The target is a CopZ zinc binding domain-containing protein from the Terrabacteria group: MGPCCDSSSSQDAVYTCPQNQQRGKPVHLITLKSLLTPSALARLEPQRQYRFCDAPDCPIVYFSNQGDTFTTQDLEVSIFQKDRGDEVLVCYCFGWSRQRLRNERISTGYSTAIESITAHVKANRCGCEVNNPQGSCCLGNVRRVIQASQQP

The starting minibinder has 91 residues: GGEKLTEEEADERIEELRMFYENKKEKYGYARKNGKTFIPFDAKRLKRFIRNLYRNATPEQRKRVKEILKKLIKVMPEKAAKELRELLKEL

Computed backbone of the complex, before any changes:
Amino acid sequence: MGPCCDSSSSQDAVYTCPQNQQRGKPVHLITLKSLLTPSALARLEPQRQYRFCDAPDCPIVYFSNQGDTFTTQDLEVSIFQKDRGDEVLVCYCFGWSRQRLRNERISTGYSTAIESITAHVKANRCGCEVNNPQGSCCLGNVRRVIQASQQP
Amino acid sequence: GGEKLTEEEADERIEELRMFYENKKEKYGYARKNGKTFIPFDAKRLKRFIRNLYRNATPEQRKRVKEILKKLIKVMPEKAAKELRELLKEL
Repeated sequence: MGPCCDSSSSQDAVYTCPQNQQRGKPVHLITLKSLLTPSALARLEPQRQYRFCDAPDCPIVYFSNQGDTFTTQDLEVSIFQKDRGDEVLVCYCFGWSRQRLRNERISTGYSTAIESITAHVKANRCGCEVNNPQGSCCLGNVRRVIQASQQP
Repeated sequence: GGEKLTEEEADERIEELRMFYENKKEKYGYARKNGKTFIPFDAKRLKRFIRNLYRNATPEQRKRVKEILKKLIKVMPEKAAKELRELLKEL
């Protein structure tokens, strides 16, 4: 484990959420274009670099290298990392909510979600860039939810 | 209920809706070109936006709202398109 580059401390600030200072993950513009509400789209700056803030207690979903932000109210969908509701999708492409994952496991004793999603991803059918607010694959999130429901 | 809009604010909302349409056209064009089969869309917030805009719009603005809504219906996924067709009938 080593520190970042010596000359990059101020540059590192542009990569961190302005509210919680955690590093965000880069997200493609098409993800924002796909998921922002009509009113929020007017504030989107195509020239800026946006990152996803996954912090659960933070209302910021996207922030740019210039400091502009979009919050949970600016998106068309609930954000899995921010909203603990049972109806919230964990896998946006294939419709797996927290409730669906739990109900299948309770009723059958196992979950087909990982296998089903994996098959679709291998077949290149998942549009995570345009469906998932994080702009990337949901499998890690699904595994985490399944693991959490198995804890005593 | 809902938010009251001046004529100028309604024009702004119509432009926002038009931009939204252009971005959805791009999203679903990308999906079709790349073989993506599961591209859902929850229309609840969009329907609320359109209803509020329409209620506060002049007759001329309402024609523009309906024109954009018809275009959206052509590009949205089937479930969302069905919901938007139902909305269009309400207007």

The target's site combines a helical stretch, including I30, K33, S34, P38, S39, L41 and A42, with loops around E76, F94 and N124 to N131. The binder meets it with its first two helices and the loop between them. All structures here are predictions, and the verdicts on binding are computed from them, not measured. Each design modifies the incumbent, the best design so far, and is compared with it.

Do the binder loop substitutions K36→R and T37→Y leave binding intact?

Yes, predicted binding is essentially untouched, and the starting design remains the incumbent. R36 gives up lysine's hydrogen bonds to target N124 and C126, and Y37 loses the backbone pairing with target R125. New contacts elsewhere, including binder P40 against target Y92, may compensate.

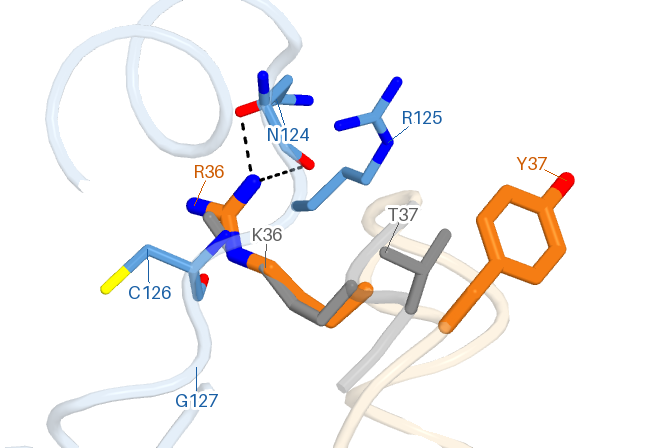
K36→R and T37→Y beside target N124 to G127, with old side chains gray, new ones orange and target residues blue. In every panel, a dashed line is a polar contact in that particular model; the description keeps to bonds found in a majority of the models.

How does E26→F, in helix 1, change binding?

It leaves predicted binding as is and is not kept. A salt bridge to target K33 gives way to nonpolar contact with target I30, apparently an even trade.

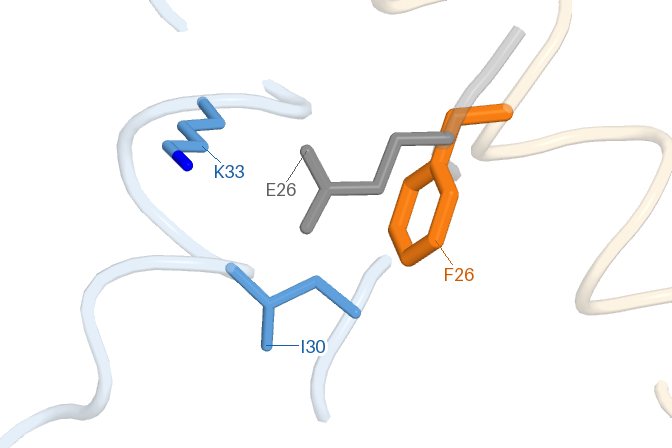
E26→F with target I30 and K33.

After N23→L in helix 1 and F41→M in the loop, how well does this binder bind?

Probably far less well, so neither is kept. In the incumbent, N23 rests against target K33 and F41 against target E76. The new design cannot be placed reliably on the target, so contacts cannot explain the drop.

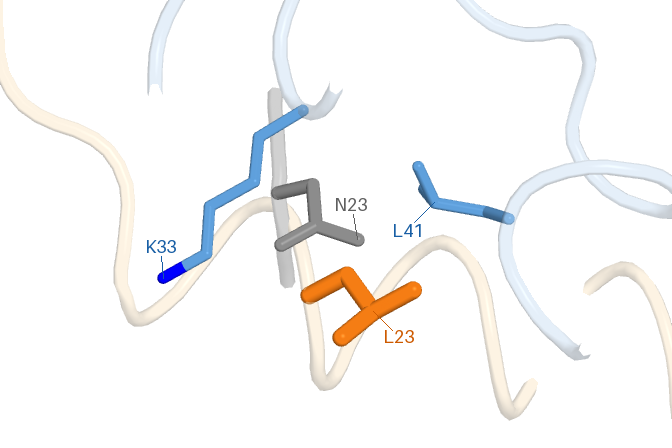
N23→L with target K33 and L41.

Does N23→Q leave binding intact?

Yes, modelled binding hardly moves, and the incumbent stays. The longer amide still meets target K33 and also reaches L41, without evident benefit.

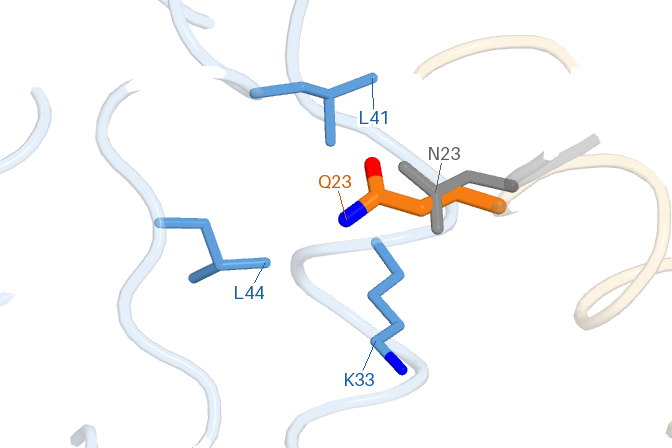
N23→Q with target K33, L41 and L44.

What does K27→V, in helix 1, do to binding?

It greatly boosts predicted binding, and this design becomes the incumbent. Valine loses lysine's hydrogen bond to the target V130 backbone but stays against target S34 and V130 and adds K33. Binder R45 also gains contacts with target T72 and E76. A compact, branched nonpolar side chain seems to fit here better than a long, charged one.

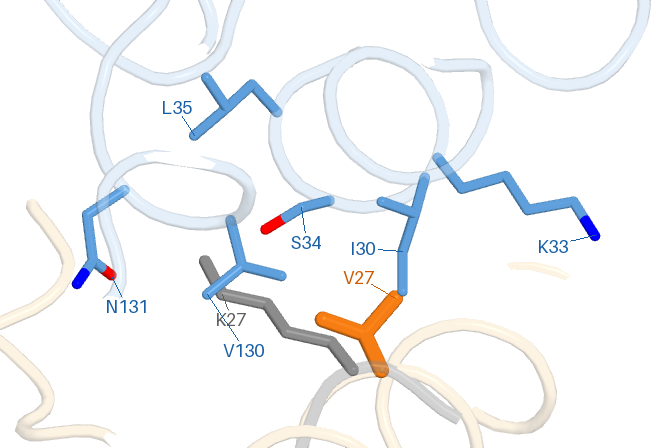
K27→V with target K33, S34 and V130.

With F38→V in the loop and F49→W in helix 2, how well does the binder bind?

Probably better than before, and both are carried forward. W49 keeps the contact with target P38 and adds a hydrogen bond to S39, which phenylalanine's ring cannot make. Binder residue 38 only grazes the target before and after. The new bond is a plausible cause, though neither substitution is tested alone.

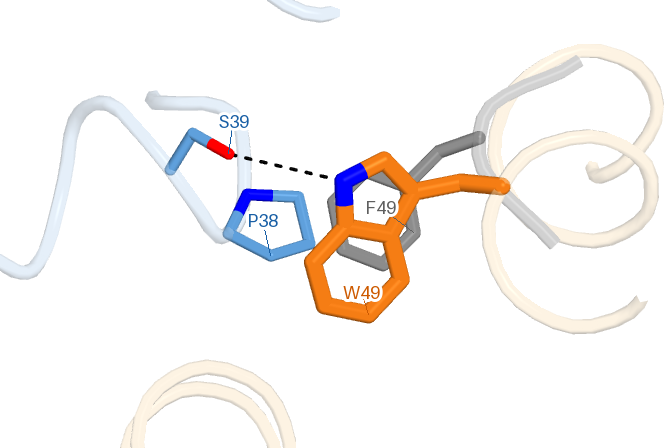
F49→W with target P38 and S39.

Does L46→P, in helix 2, leave binding intact?

No, it severely impairs predicted binding and is dropped. L46 only brushes target P38, and proline makes no lasting contact, but binder E16 and W49 both lose their hydrogen bonds to target S39. Proline lacks a backbone NH and may distort the helix, disturbing the interface nearby.

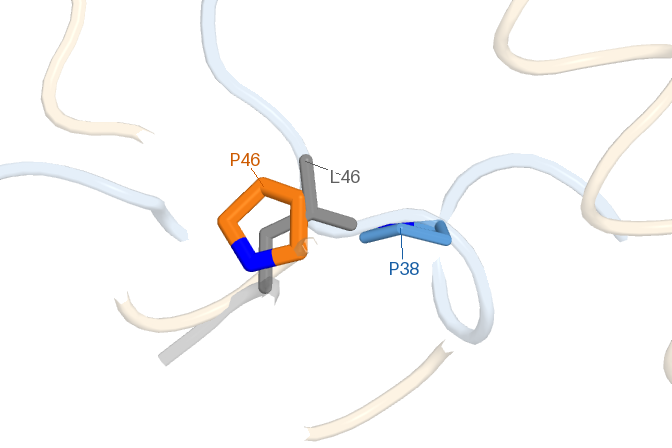
L46→P with target P38.

How does V27→L change binding?

It sharply erodes predicted binding, so valine stays. Leucine still touches target S34 and V130 but loses K33. Both side chains are nonpolar, which suggests that size and branching matter in this spot.

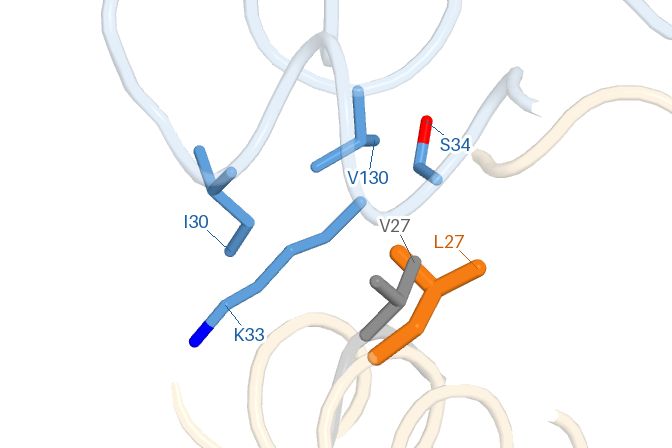
V27→L with target K33, S34 and V130.

After E26→Q and K36→S, how well does the binder bind?

Probably about as well as before, so the incumbent stands. Neutral Q26 loses the salt bridge to target K33, while S36 keeps a hydrogen bond to the target C126 backbone but loses the one to N124. Gains elsewhere, including a bond from binder N23 to the target K33 backbone, may offset this.

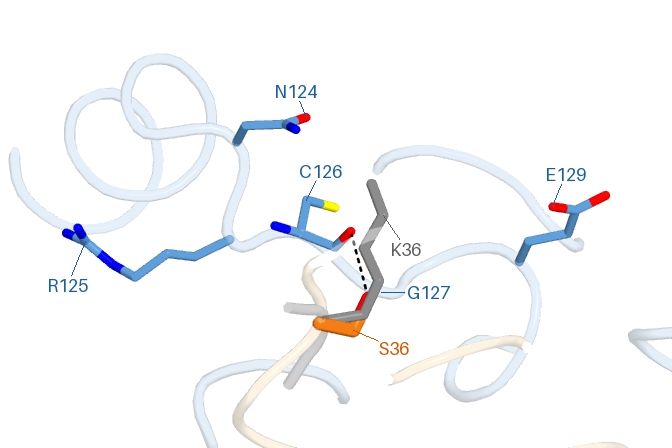
K36→S with target N124, C126 and G127.

Do G35→S in the loop and R45→Y in helix 2 leave binding intact?

No, they impair predicted binding and are discarded. Binder residue 35 skims target N124 and R125 either way. Y45 leans on target P38, abandoning arginine's hydrogen bonds to the backbone of target Q73 and L75. Arginine suits backbone carbonyls well, so its loss is the likelier cause.

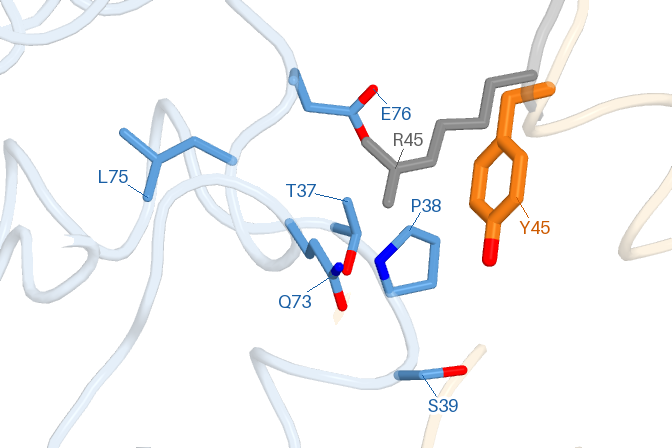
R45→Y with target P38, Q73 and L75.

What do E16→T in helix 1 and K36→Y in the loop do to binding?

They erode modelled binding, and neither is kept. The shorter T16 loses glutamate's hydrogen bond to target S39. Y36 lies against target C126 and G127 without lysine's hydrogen bonds. Earlier designs tolerate changes at binder position 36, which casts suspicion on T16 without clearing tyrosine.

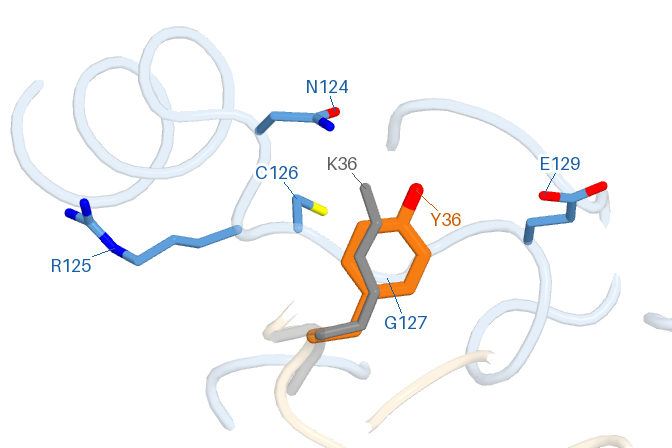
K36→Y with target N124, C126 and G127.

After E16→S and E26→V, how well does the binder bind?

Probably less well, and the incumbent stays. S16 loses the hydrogen bond to target S39, and V26 loses the salt bridge to target K33. Since other designs shed that bridge without net cost, serine's short reach is the more likely problem.

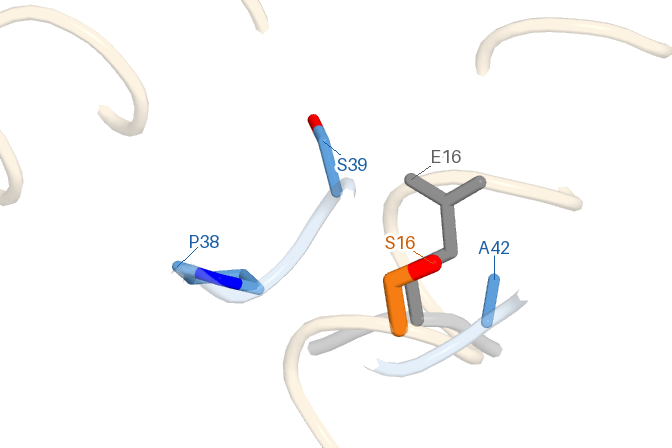
E16→S with target P38, S39 and A42.

Do N23→L and T37→L leave binding intact?

No, they are predicted to impair it and are dropped. L23 touches target K33 and L41, as asparagine does. L37 retains its backbone bonds and meets target F94 but loses a further hydrogen bond to the target R125 backbone. Threonine's hydroxyl may be missed, although L23 also appears in an earlier unfavorable pair.

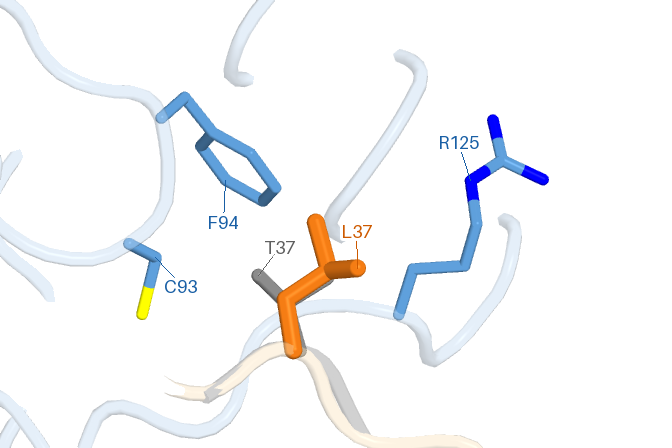
T37→L with target C93, F94 and R125.

How do N23→A in helix 1 and I39→R in the loop change binding?

They boost predicted binding, and both enter the incumbent. Alanine is enough to maintain contact with target K33 and L41. R39 trades target Y92 for L35 and V77 while keeping its backbone bond to target N131, and binder T37 gains target F94. Arginine's long hydrocarbon stem may suit these nonpolar neighbors, but the credit belongs to the pair.

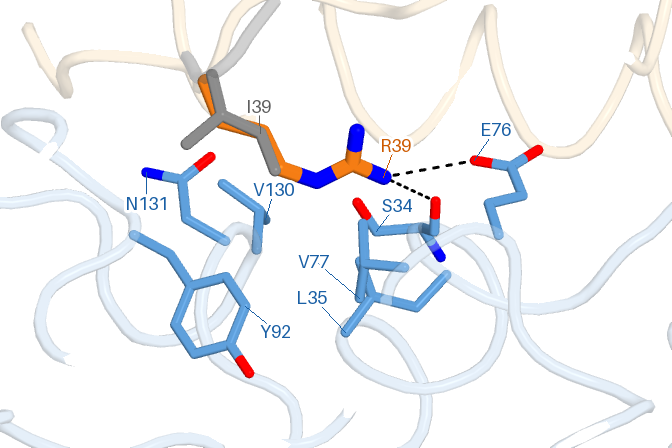
I39→R with target L35, V77, Y92 and N131.

After A23→G and R39→K, how well does the binder bind?

Probably far less well, so neither is kept. The binder shifts on the target, both positions lose steady contact, and hydrogen bonds to target S39 and N124 disappear. Glycine may loosen helix 1, or lysine may substitute poorly for arginine despite sharing its charge.

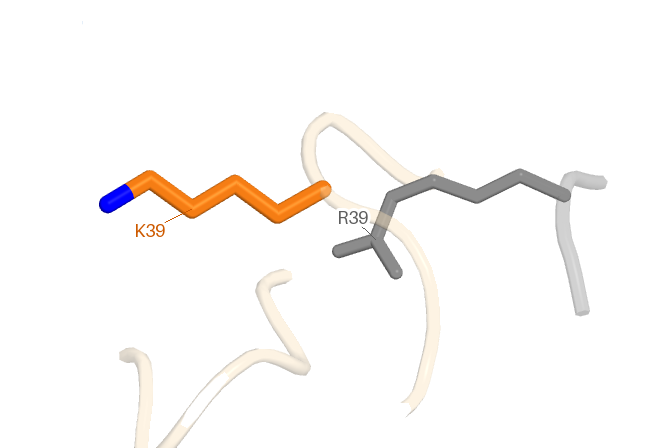
R39→K, with the old binder laid onto the new pose and no target residue close enough to draw.

Do E16→K and A23→Q leave binding intact?

No, they impair predicted binding, and the incumbent stands. Q23 preserves contact with target K33 and L41, while K16 reverses the charge and loses the hydrogen bond to target S39, touching only A42. This again suggests a role for E16, though it is never replaced alone.

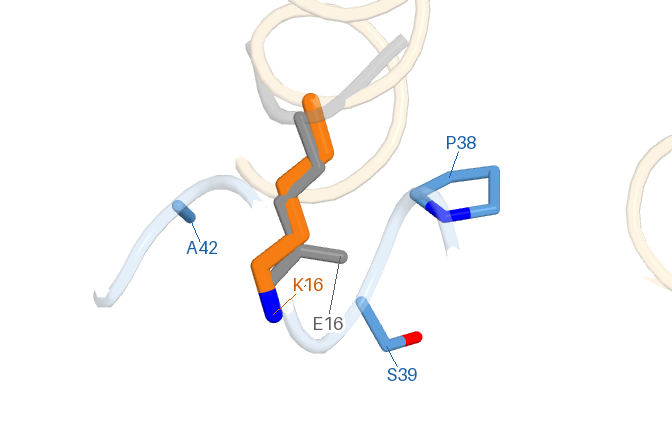
E16→K with target P38, S39 and A42.

The best design overall carries N23→A, K27→V, F38→V, I39→R and F49→W. It has a confidently modelled interface and is predicted to bind far better than the start: GGEKLTEEEADERIEELRMFYEAKKEVYGYARKNGKTVRPFDAKRLKRWIRNLYRNATPEQRKRVKEILKKLIKVMPEKAAKELRELLKEL

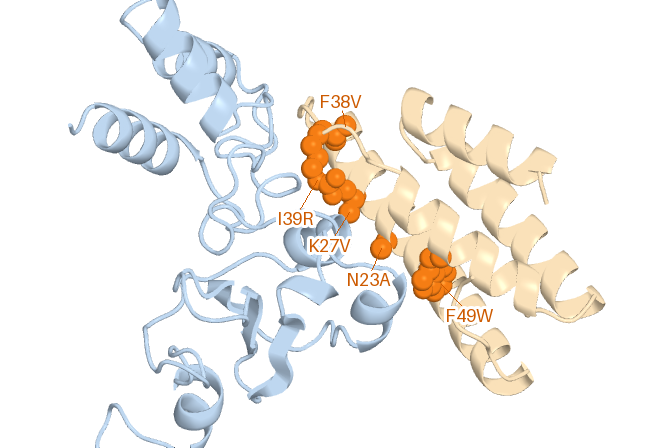
The final complex, with the target pale blue, the binder pale orange and side chains that differ from the start as orange spheres.

In the binder's first helix, the predictions most clearly favor a compact valine at 27, against target K33, S34 and V130. Paired substitutions support alanine at 23 and glutamate at 16, which reaches target S39. Aromatic F20 and Y30, never varied, cover target P38 and L41, and I30 and V130, respectively.

In the loop and second helix, the predictions favor threonine at 37 bonding to target R125, arginine at 39 along target L35 and V77, arginine at 45 bonding to the target backbone, and tryptophan at 49 beside target P38 and S39, all on evidence from paired changes. Binder positions 26 and 36 appear more forgiving. The predictions argue most directly against leucine or lysine at 27 and proline at 46, and more tentatively against leucine or glycine at 23, lysine at 39, methionine at 41 and any loss of the hydrogen bonds to target S39.